Researcher: The target is peptidoglycan-associated lipoprotein from Pseudomonadota: MKANTNILLAACTVALLSACSTPAPAPAPAPEPVKAAPAPTPAPAPVAAPVQAPLAAYLDPNSSIYKNRSVYFDFDKYTVKPEFDGLVADHGKFLASNPNVSVKVEGNTDDRGSAEYNLALGQKRAQALVTALKVQGAKDTQMEAISYGKEKPKATGSDDESRAQNRRDDIVYPSK

The starting design is a 63-residue minibinder: SAKELKEAAISSYFAALDAVSALGEAFKDSKEAQKALKRLRYRVHEAFTPIIEKLEELDREEQ

Computed backbone of the complex, before any changes:
């Protein structure tokens, strides 16, 4: 049975008007016997107090999301180490629960190797973290994988500690 | 072209690193294997870096 037939029939039948005159003349004006109990107006319904919204987790200095936003890598590796599984779970679940929040995942390398290799290595690191966040429920549309290669070092030395600090991904939330 | 050779060399470098990582997983309980694989990863880096740097130079000259 076609829905088109029902629509046409309904449109045609709505235009009927009843032309009957009302049979009842208005009789005497009777005051309504509404007893006016002087009910004080019931206490006004309590206006809900404004509930103060909590800070977004990425703006709250006490949250794990605020405190832990970097994943670190060993030399020439781009696998997210198990020690960061908690960080990945926290950020991934937050993004899944907040679909309007988007992040950049910024991949970085230390100073060793060519510029083009390190750009590619940084991209693989960023993508590995994006993939891990997706497993936790974050959507592709929330994340952009970007690589800086070796061009934006966090630490400027060439010692082992500086290099370890530079082999990282950063999860970057909107400013403020 | 130098660009194509550069991209192939970078891809080969990652394939070698992936092979080293797979061996690391297979021998994760061997301290001796882990030490040897750490050295192998560094040697892969030493082999590929000058080749890729040369190809980057040639690619810039071809542009």

How does it sit?

Modeller: It uses two helices. On the first, Phe14 nestles among target Tyr78, Tyr117, Ala120, Leu121 and Lys124, while Tyr13, Leu17 and Asp18 meet the target loop spanning Phe75 to Tyr78. The second runs from that loop past target Arg112 and Gly113 to Ser114 and Glu116. These structures, and every gain, loss or tie we discuss, are computed rather than measured.

Researcher: Call the best design so far the parent. What does R41L do to complex formation?

Modeller: Complex formation is predicted to be favoured. On the second helix, Arg41 hydrogen-bonds to the backbone of target Asp76 but puts its positive charge beside target Lys77. Leucine gives up that bond and rests against target Phe75 and Asp76. Less repulsion and a new nonpolar contact probably outweigh the loss. This mutant becomes the parent.

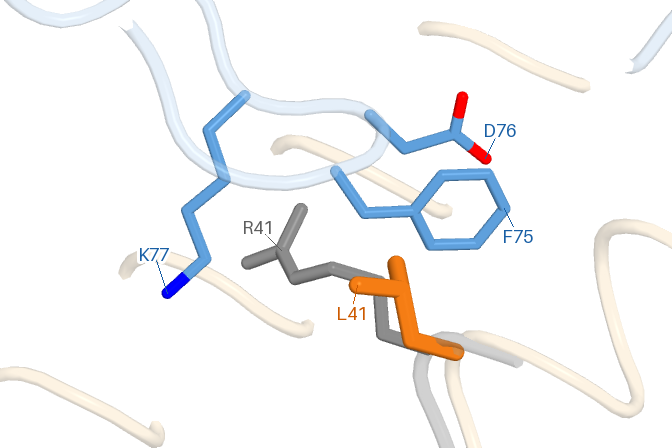
R41L beside target Phe75, Asp76 and Lys77, with the old side chain gray, the new one orange and target residues blue. Each close-up shows one of several predicted models, with close polar atoms joined by dashes; the description keeps to bonds found in a majority of the models.

Researcher: With Y13P and Y42K together, is binding stronger or weaker?

Modeller: Far weaker, by prediction, so both are dropped. In the parent, Tyr13 hydrogen-bonds to target Asp76 and touches Tyr117, while binder Tyr42 lies against target Phe75. The mutant cannot be placed reliably. Proline may disrupt the first helix and lysine may suit Phe75 poorly, but their effects cannot be separated.

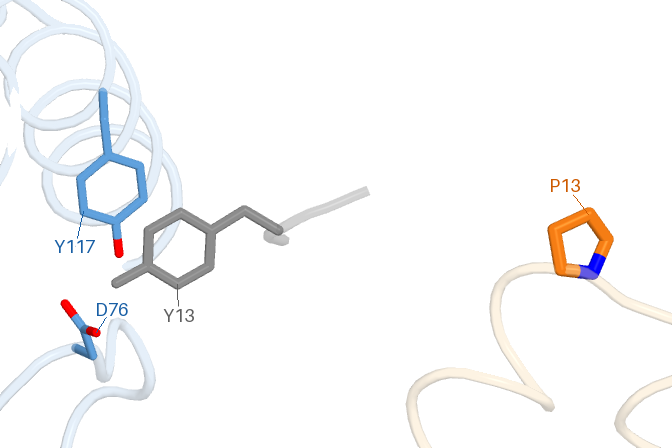
Y13P laid onto the parent's pose, with target Asp76 and Tyr117.

Researcher: How does the F14Y mutant bind compared with the parent?

Modeller: It is predicted to bind much more weakly, and Phe14 stays. The replacement adds only a hydroxyl, but the ring sits in a largely nonpolar patch around target Ala120 and Leu121. That hydroxyl may lack room or a bonding partner, though there is no dependable pose to confirm it.

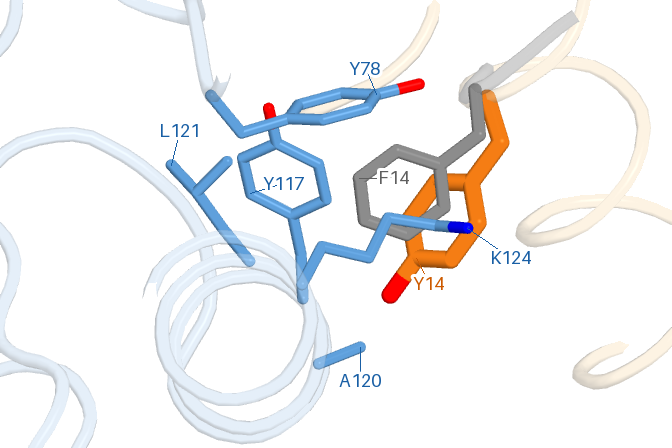
F14Y laid onto the parent's pose, with target Tyr78, Tyr117, Ala120, Leu121 and Lys124.

Researcher: What happens to affinity with E56H?

Modeller: Predicted affinity falls sharply, so the parent stands. Late in the second helix, Glu56 hydrogen-bonds to target Ser114 and the backbone of Glu116. Histidine still touches Glu116 but makes neither bond, and binder Lys6 loses its packing there. A new bond from binder His45 to the target's Gly113 backbone apparently cannot compensate.

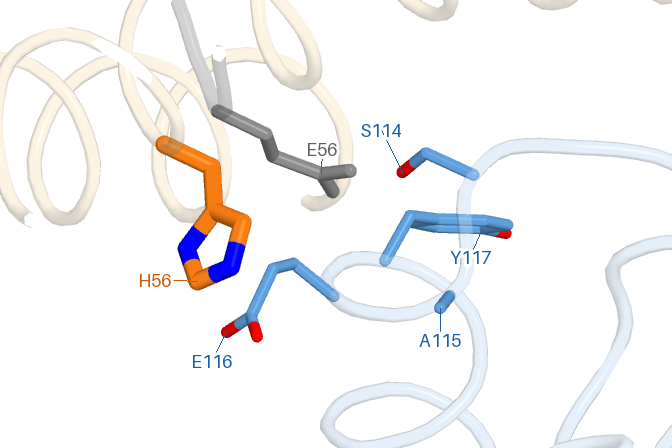
E56H with target Ser114, Ala115, Glu116 and Tyr117.

Researcher: Do S21D and G24Q together make the binder stickier?

Modeller: Yes, stickier as modelled. On the first helix, Ser21 only grazes target Thr79, and Gly24 has no consistent partner. Now Asp21 forms a salt bridge with target Lys77, and Gln24 hydrogen-bonds to the same lysine. Complementing its charge plausibly helps, though this mutant cannot divide the credit. Both replacements are carried forward.

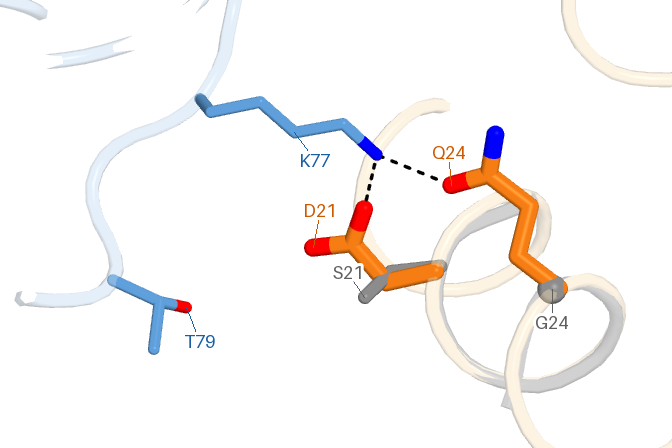
S21D and G24Q with target Lys77 and Thr79, the old binder laid onto the new pose.

Researcher: Predict the effect of D21A on complex formation.

Modeller: It is predicted to be disfavoured. Alanine merely brushes target Lys77, the salt bridge disappears and the binder shifts. Since Gln24 is still present, this suggests that Asp21 contributes in its own right. The aspartate stays.

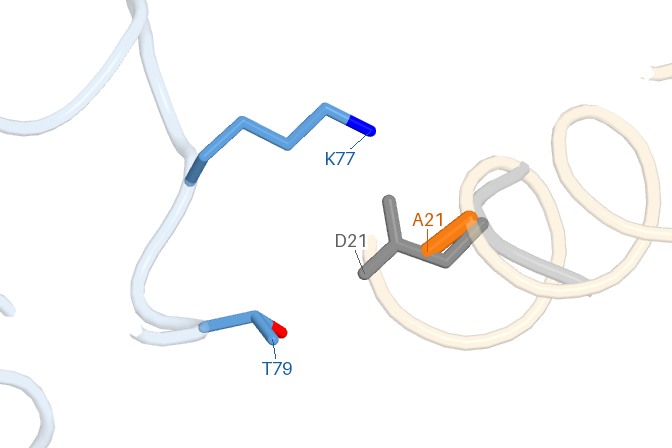
D21A with target Lys77 and Thr79.

Researcher: Stronger or weaker for D18Y?

Modeller: Neither; predicted binding is about equal. Asp18, on the first helix, hydrogen-bonds to target Tyr78, whereas tyrosine makes only glancing contact in a shifted pose. That bond seems dispensable, but with no gain the parent is retained.

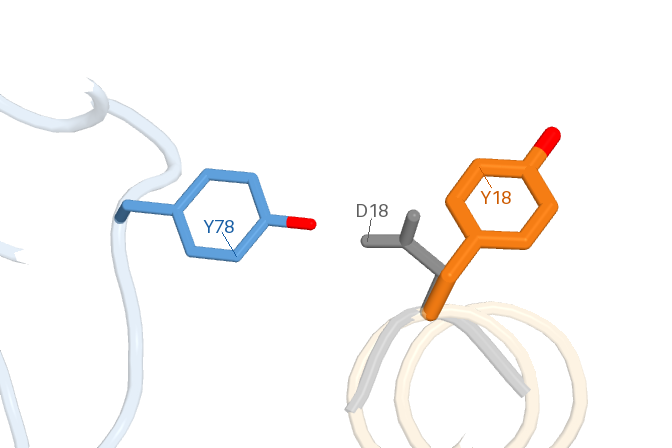
D18Y with target Tyr78, the old binder laid onto the new pose.

Researcher: Describe how the E56I mutant binds relative to the parent.

Modeller: It is expected to bind far more weakly and is set aside. Isoleucine's side chain cannot reproduce glutamate's hydrogen bonds and hardly reaches target Ser114 and Glu116. The pose moves, and binder Ile52 and Glu53 come away from Ser114. Taken with histidine, this points to the carboxylate as an anchor for this end of the helix.

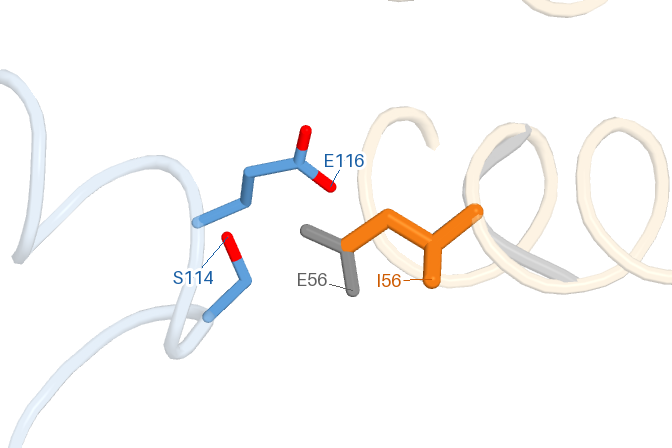
E56I with target Ser114 and Glu116, the old binder laid onto the new pose.

Researcher: What does D18N do to affinity?

Modeller: Computed affinity holds steady. Asparagine preserves the hydrogen bond to target Tyr78, and binder His45 gains one to target Asp76. The negative charge at position 18 appears unnecessary. The parent is unchanged.

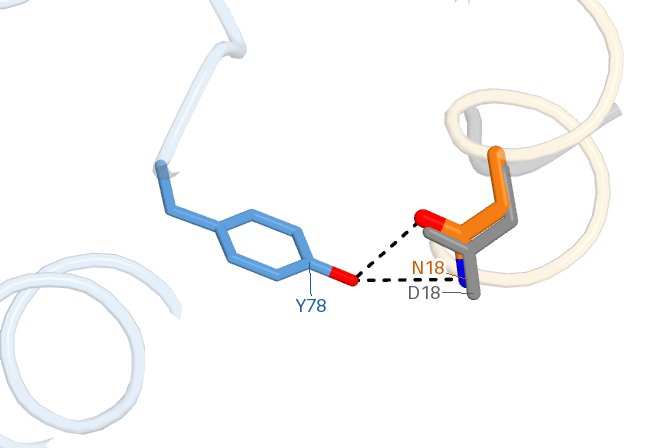
D18N with target Tyr78.

Researcher: Does D18I make it stickier?

Modeller: No, it is modelled as about equally sticky and is not kept. Isoleucine loses the bond to target Tyr78 and only skims that residue, while the pose shifts and binder His45 again bonds to target Asp76. Position 18 seems to tolerate quite different chemistries.

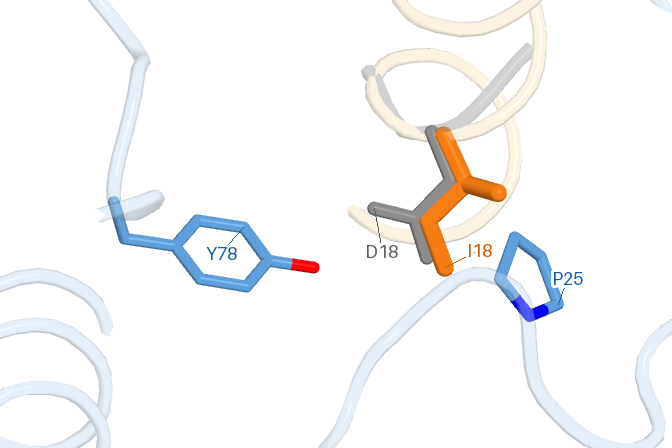
D18I with target Pro25 and Tyr78, the old binder laid onto the new pose.

Researcher: How does L17N affect complex formation?

Modeller: It is predicted to leave it essentially unaffected. Leu17, on the first helix, leans on target Asp76; asparagine instead hydrogen-bonds to target Tyr117. Binder Ile10 also gains packing against Tyr117, and binder Tyr13 against Asp76, so the changes may cancel. Leucine stays.

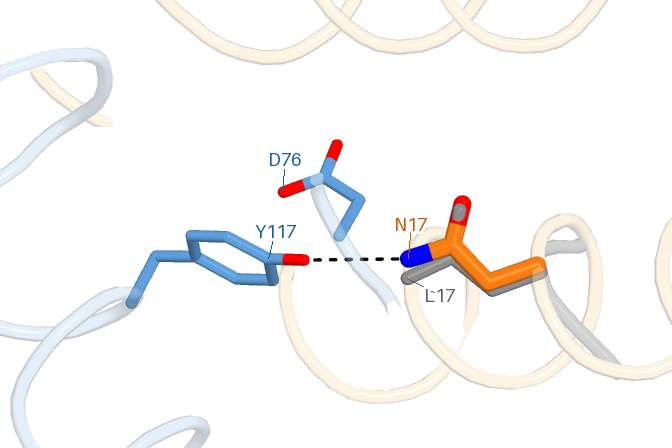
L17N with target Asp76 and Tyr117.

Researcher: Is binding stronger or weaker with L17F?

Modeller: Much weaker in the prediction, so leucine stays again. Phenylalanine contacts target Tyr117 as well as Asp76, while binder Ile52 loses touch with target Ser114. The bulky ring may strain the fit, but the contacts do not explain so large a drop.

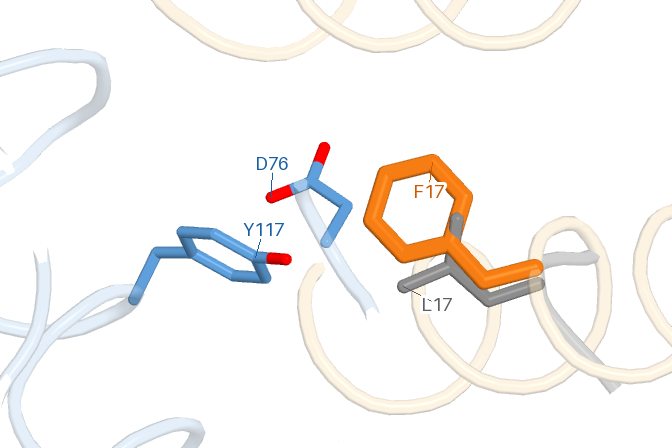
L17F with target Asp76 and Tyr117.

Researcher: How does a mutant with K6F and D21N compare with the parent?

Modeller: It is predicted to bind far more weakly, with no trustworthy pose, and is discarded. In the parent, Lys6 on the first helix forms a salt bridge with target Glu116, as Asp21 does with target Lys77. Each replacement removes a complementary charge, which may explain the loss, but neither can be singled out.

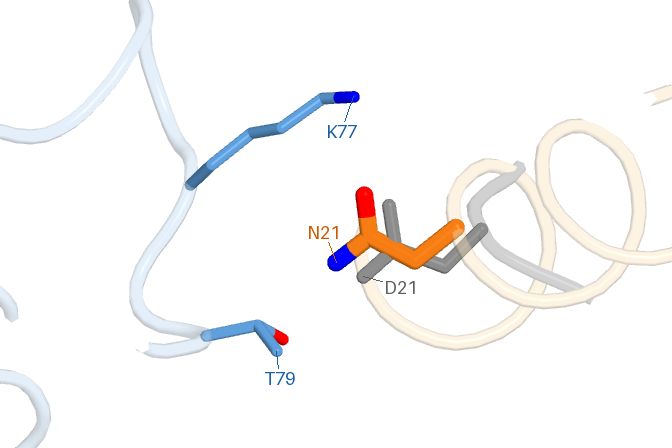
D21N with target Lys77 and Thr79.

Researcher: What happens to affinity when D21P is introduced?

Modeller: Modelled affinity falls, and Asp21 is retained. Proline loses the bridge to target Lys77 and finds no lasting contact. The pose shifts, bringing binder Ile10 and Phe48 against target Tyr117 and taking binder Leu41 off target Phe75. As with alanine, the missing charge is a likely cause, and proline may also distort the helix.

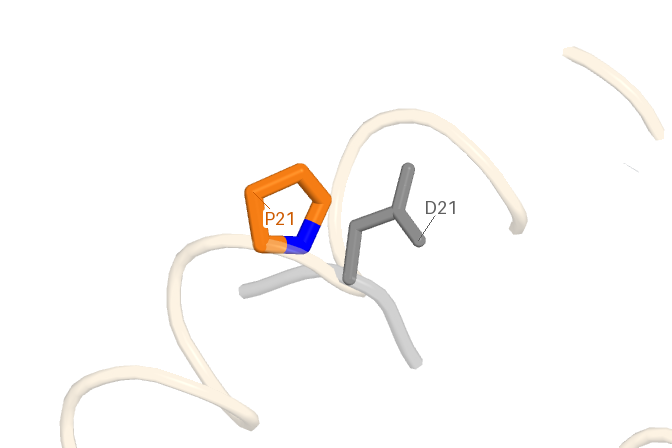
D21P, the old binder laid onto the new pose, with no target residue near enough to draw.

Researcher: Does Y13L make the binder stickier?

Modeller: Yes, it is predicted to be stickier. Leucine keeps the packing against target Tyr117 but gives up tyrosine's hydrogen bond to Asp76. The binder resettles, and its His45 now bonds to Asp76 and presses against both Asp76 and Tyr117. A smaller, helix-friendly side chain may let that histidine seat better. This mutant becomes the parent.

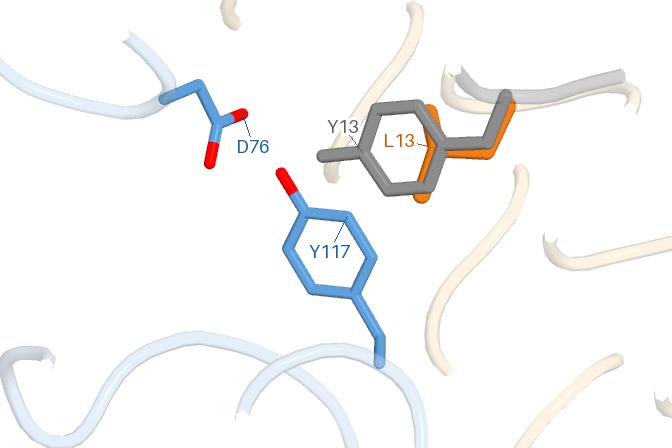
Y13L with target Asp76 and Tyr117.

Researcher: What is the outcome of L17Q for complex formation?

Modeller: It is predicted to be disfavoured, so Leu17 remains. In this parent, leucine lies against target Asp76 and Tyr117. Glutamine hydrogen-bonds to both but packs only against Asp76, and binder Glu56 ends up near the like charge of target Glu116. The new bonds may not repay those costs, although asparagine's tie in the earlier parent argues against blaming polarity alone.

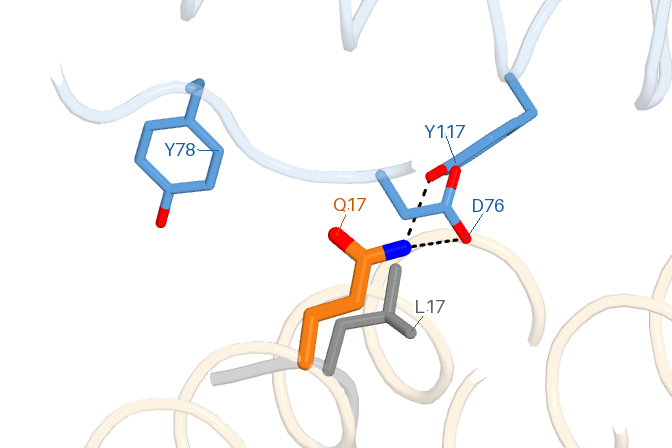
L17Q with target Asp76, Tyr78 and Tyr117.

Researcher: Stronger or weaker with I10R and D18N together?

Modeller: Far weaker, as computed, with no credible placement, so neither is kept. In the parent, Ile10 on the first helix rests on target Glu116, and Asp18 bonds to target Tyr78. D18N alone is neutral in the earlier parent, so suspicion falls on arginine, which may fit poorly despite the nearby negative charge.

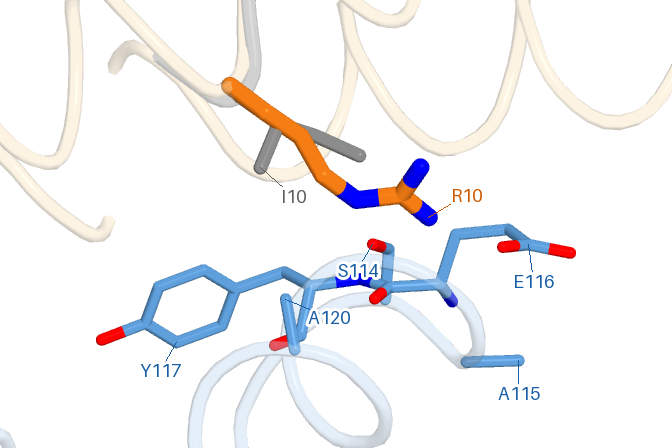
I10R laid onto the parent's pose, with target Ser114, Ala115, Glu116, Tyr117 and Ala120.

Researcher: Which design comes out best overall?

Modeller: The one carrying R41L, S21D, G24Q and Y13L. It is predicted to bind far better than the start, with a confidently modelled interface. Its sequence is: SAKELKEAAISSLFAALDAVDALQEAFKDSKEAQKALKRLLYRVHEAFTPIIEKLEELDREEQ

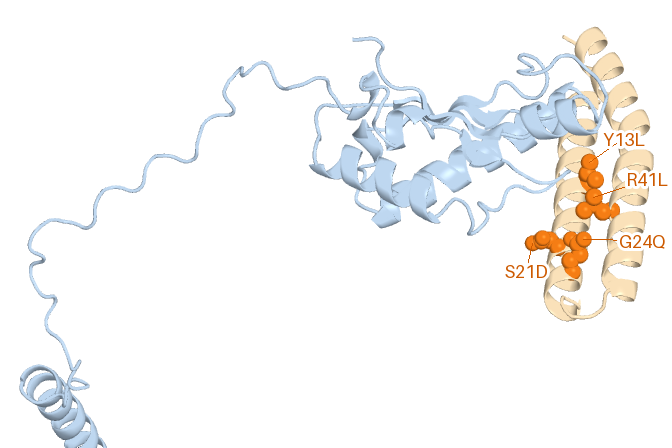
The whole final complex, with the target pale blue, the binder pale orange and side chains that differ from the start as orange spheres.

Researcher: What does this target want from a binder?

Modeller: The predictions favour phenylalanine at binder position 14, against target Tyr117, Ala120, Leu121 and Lys124, and glutamate at 56, bonding to target Ser114 and the Glu116 backbone. Around target Lys77 they favour aspartate at 21, accompanied by glutamine at 24, and leucine rather than arginine at 41, beside target Phe75. Leucine also suits 13 and 17, with binder His45 reaching target Asp76. Position 18 is permissive, while binder Lys6, Ile10 and Tyr42 seem worth keeping, on the evidence of paired replacements only.

They argue against a hydroxyl on the ring at 14, phenylalanine or glutamine at 17, proline in the first helix, and losing the carboxylate at 21 or 56. Extra contacts alone do not ensure better predicted binding.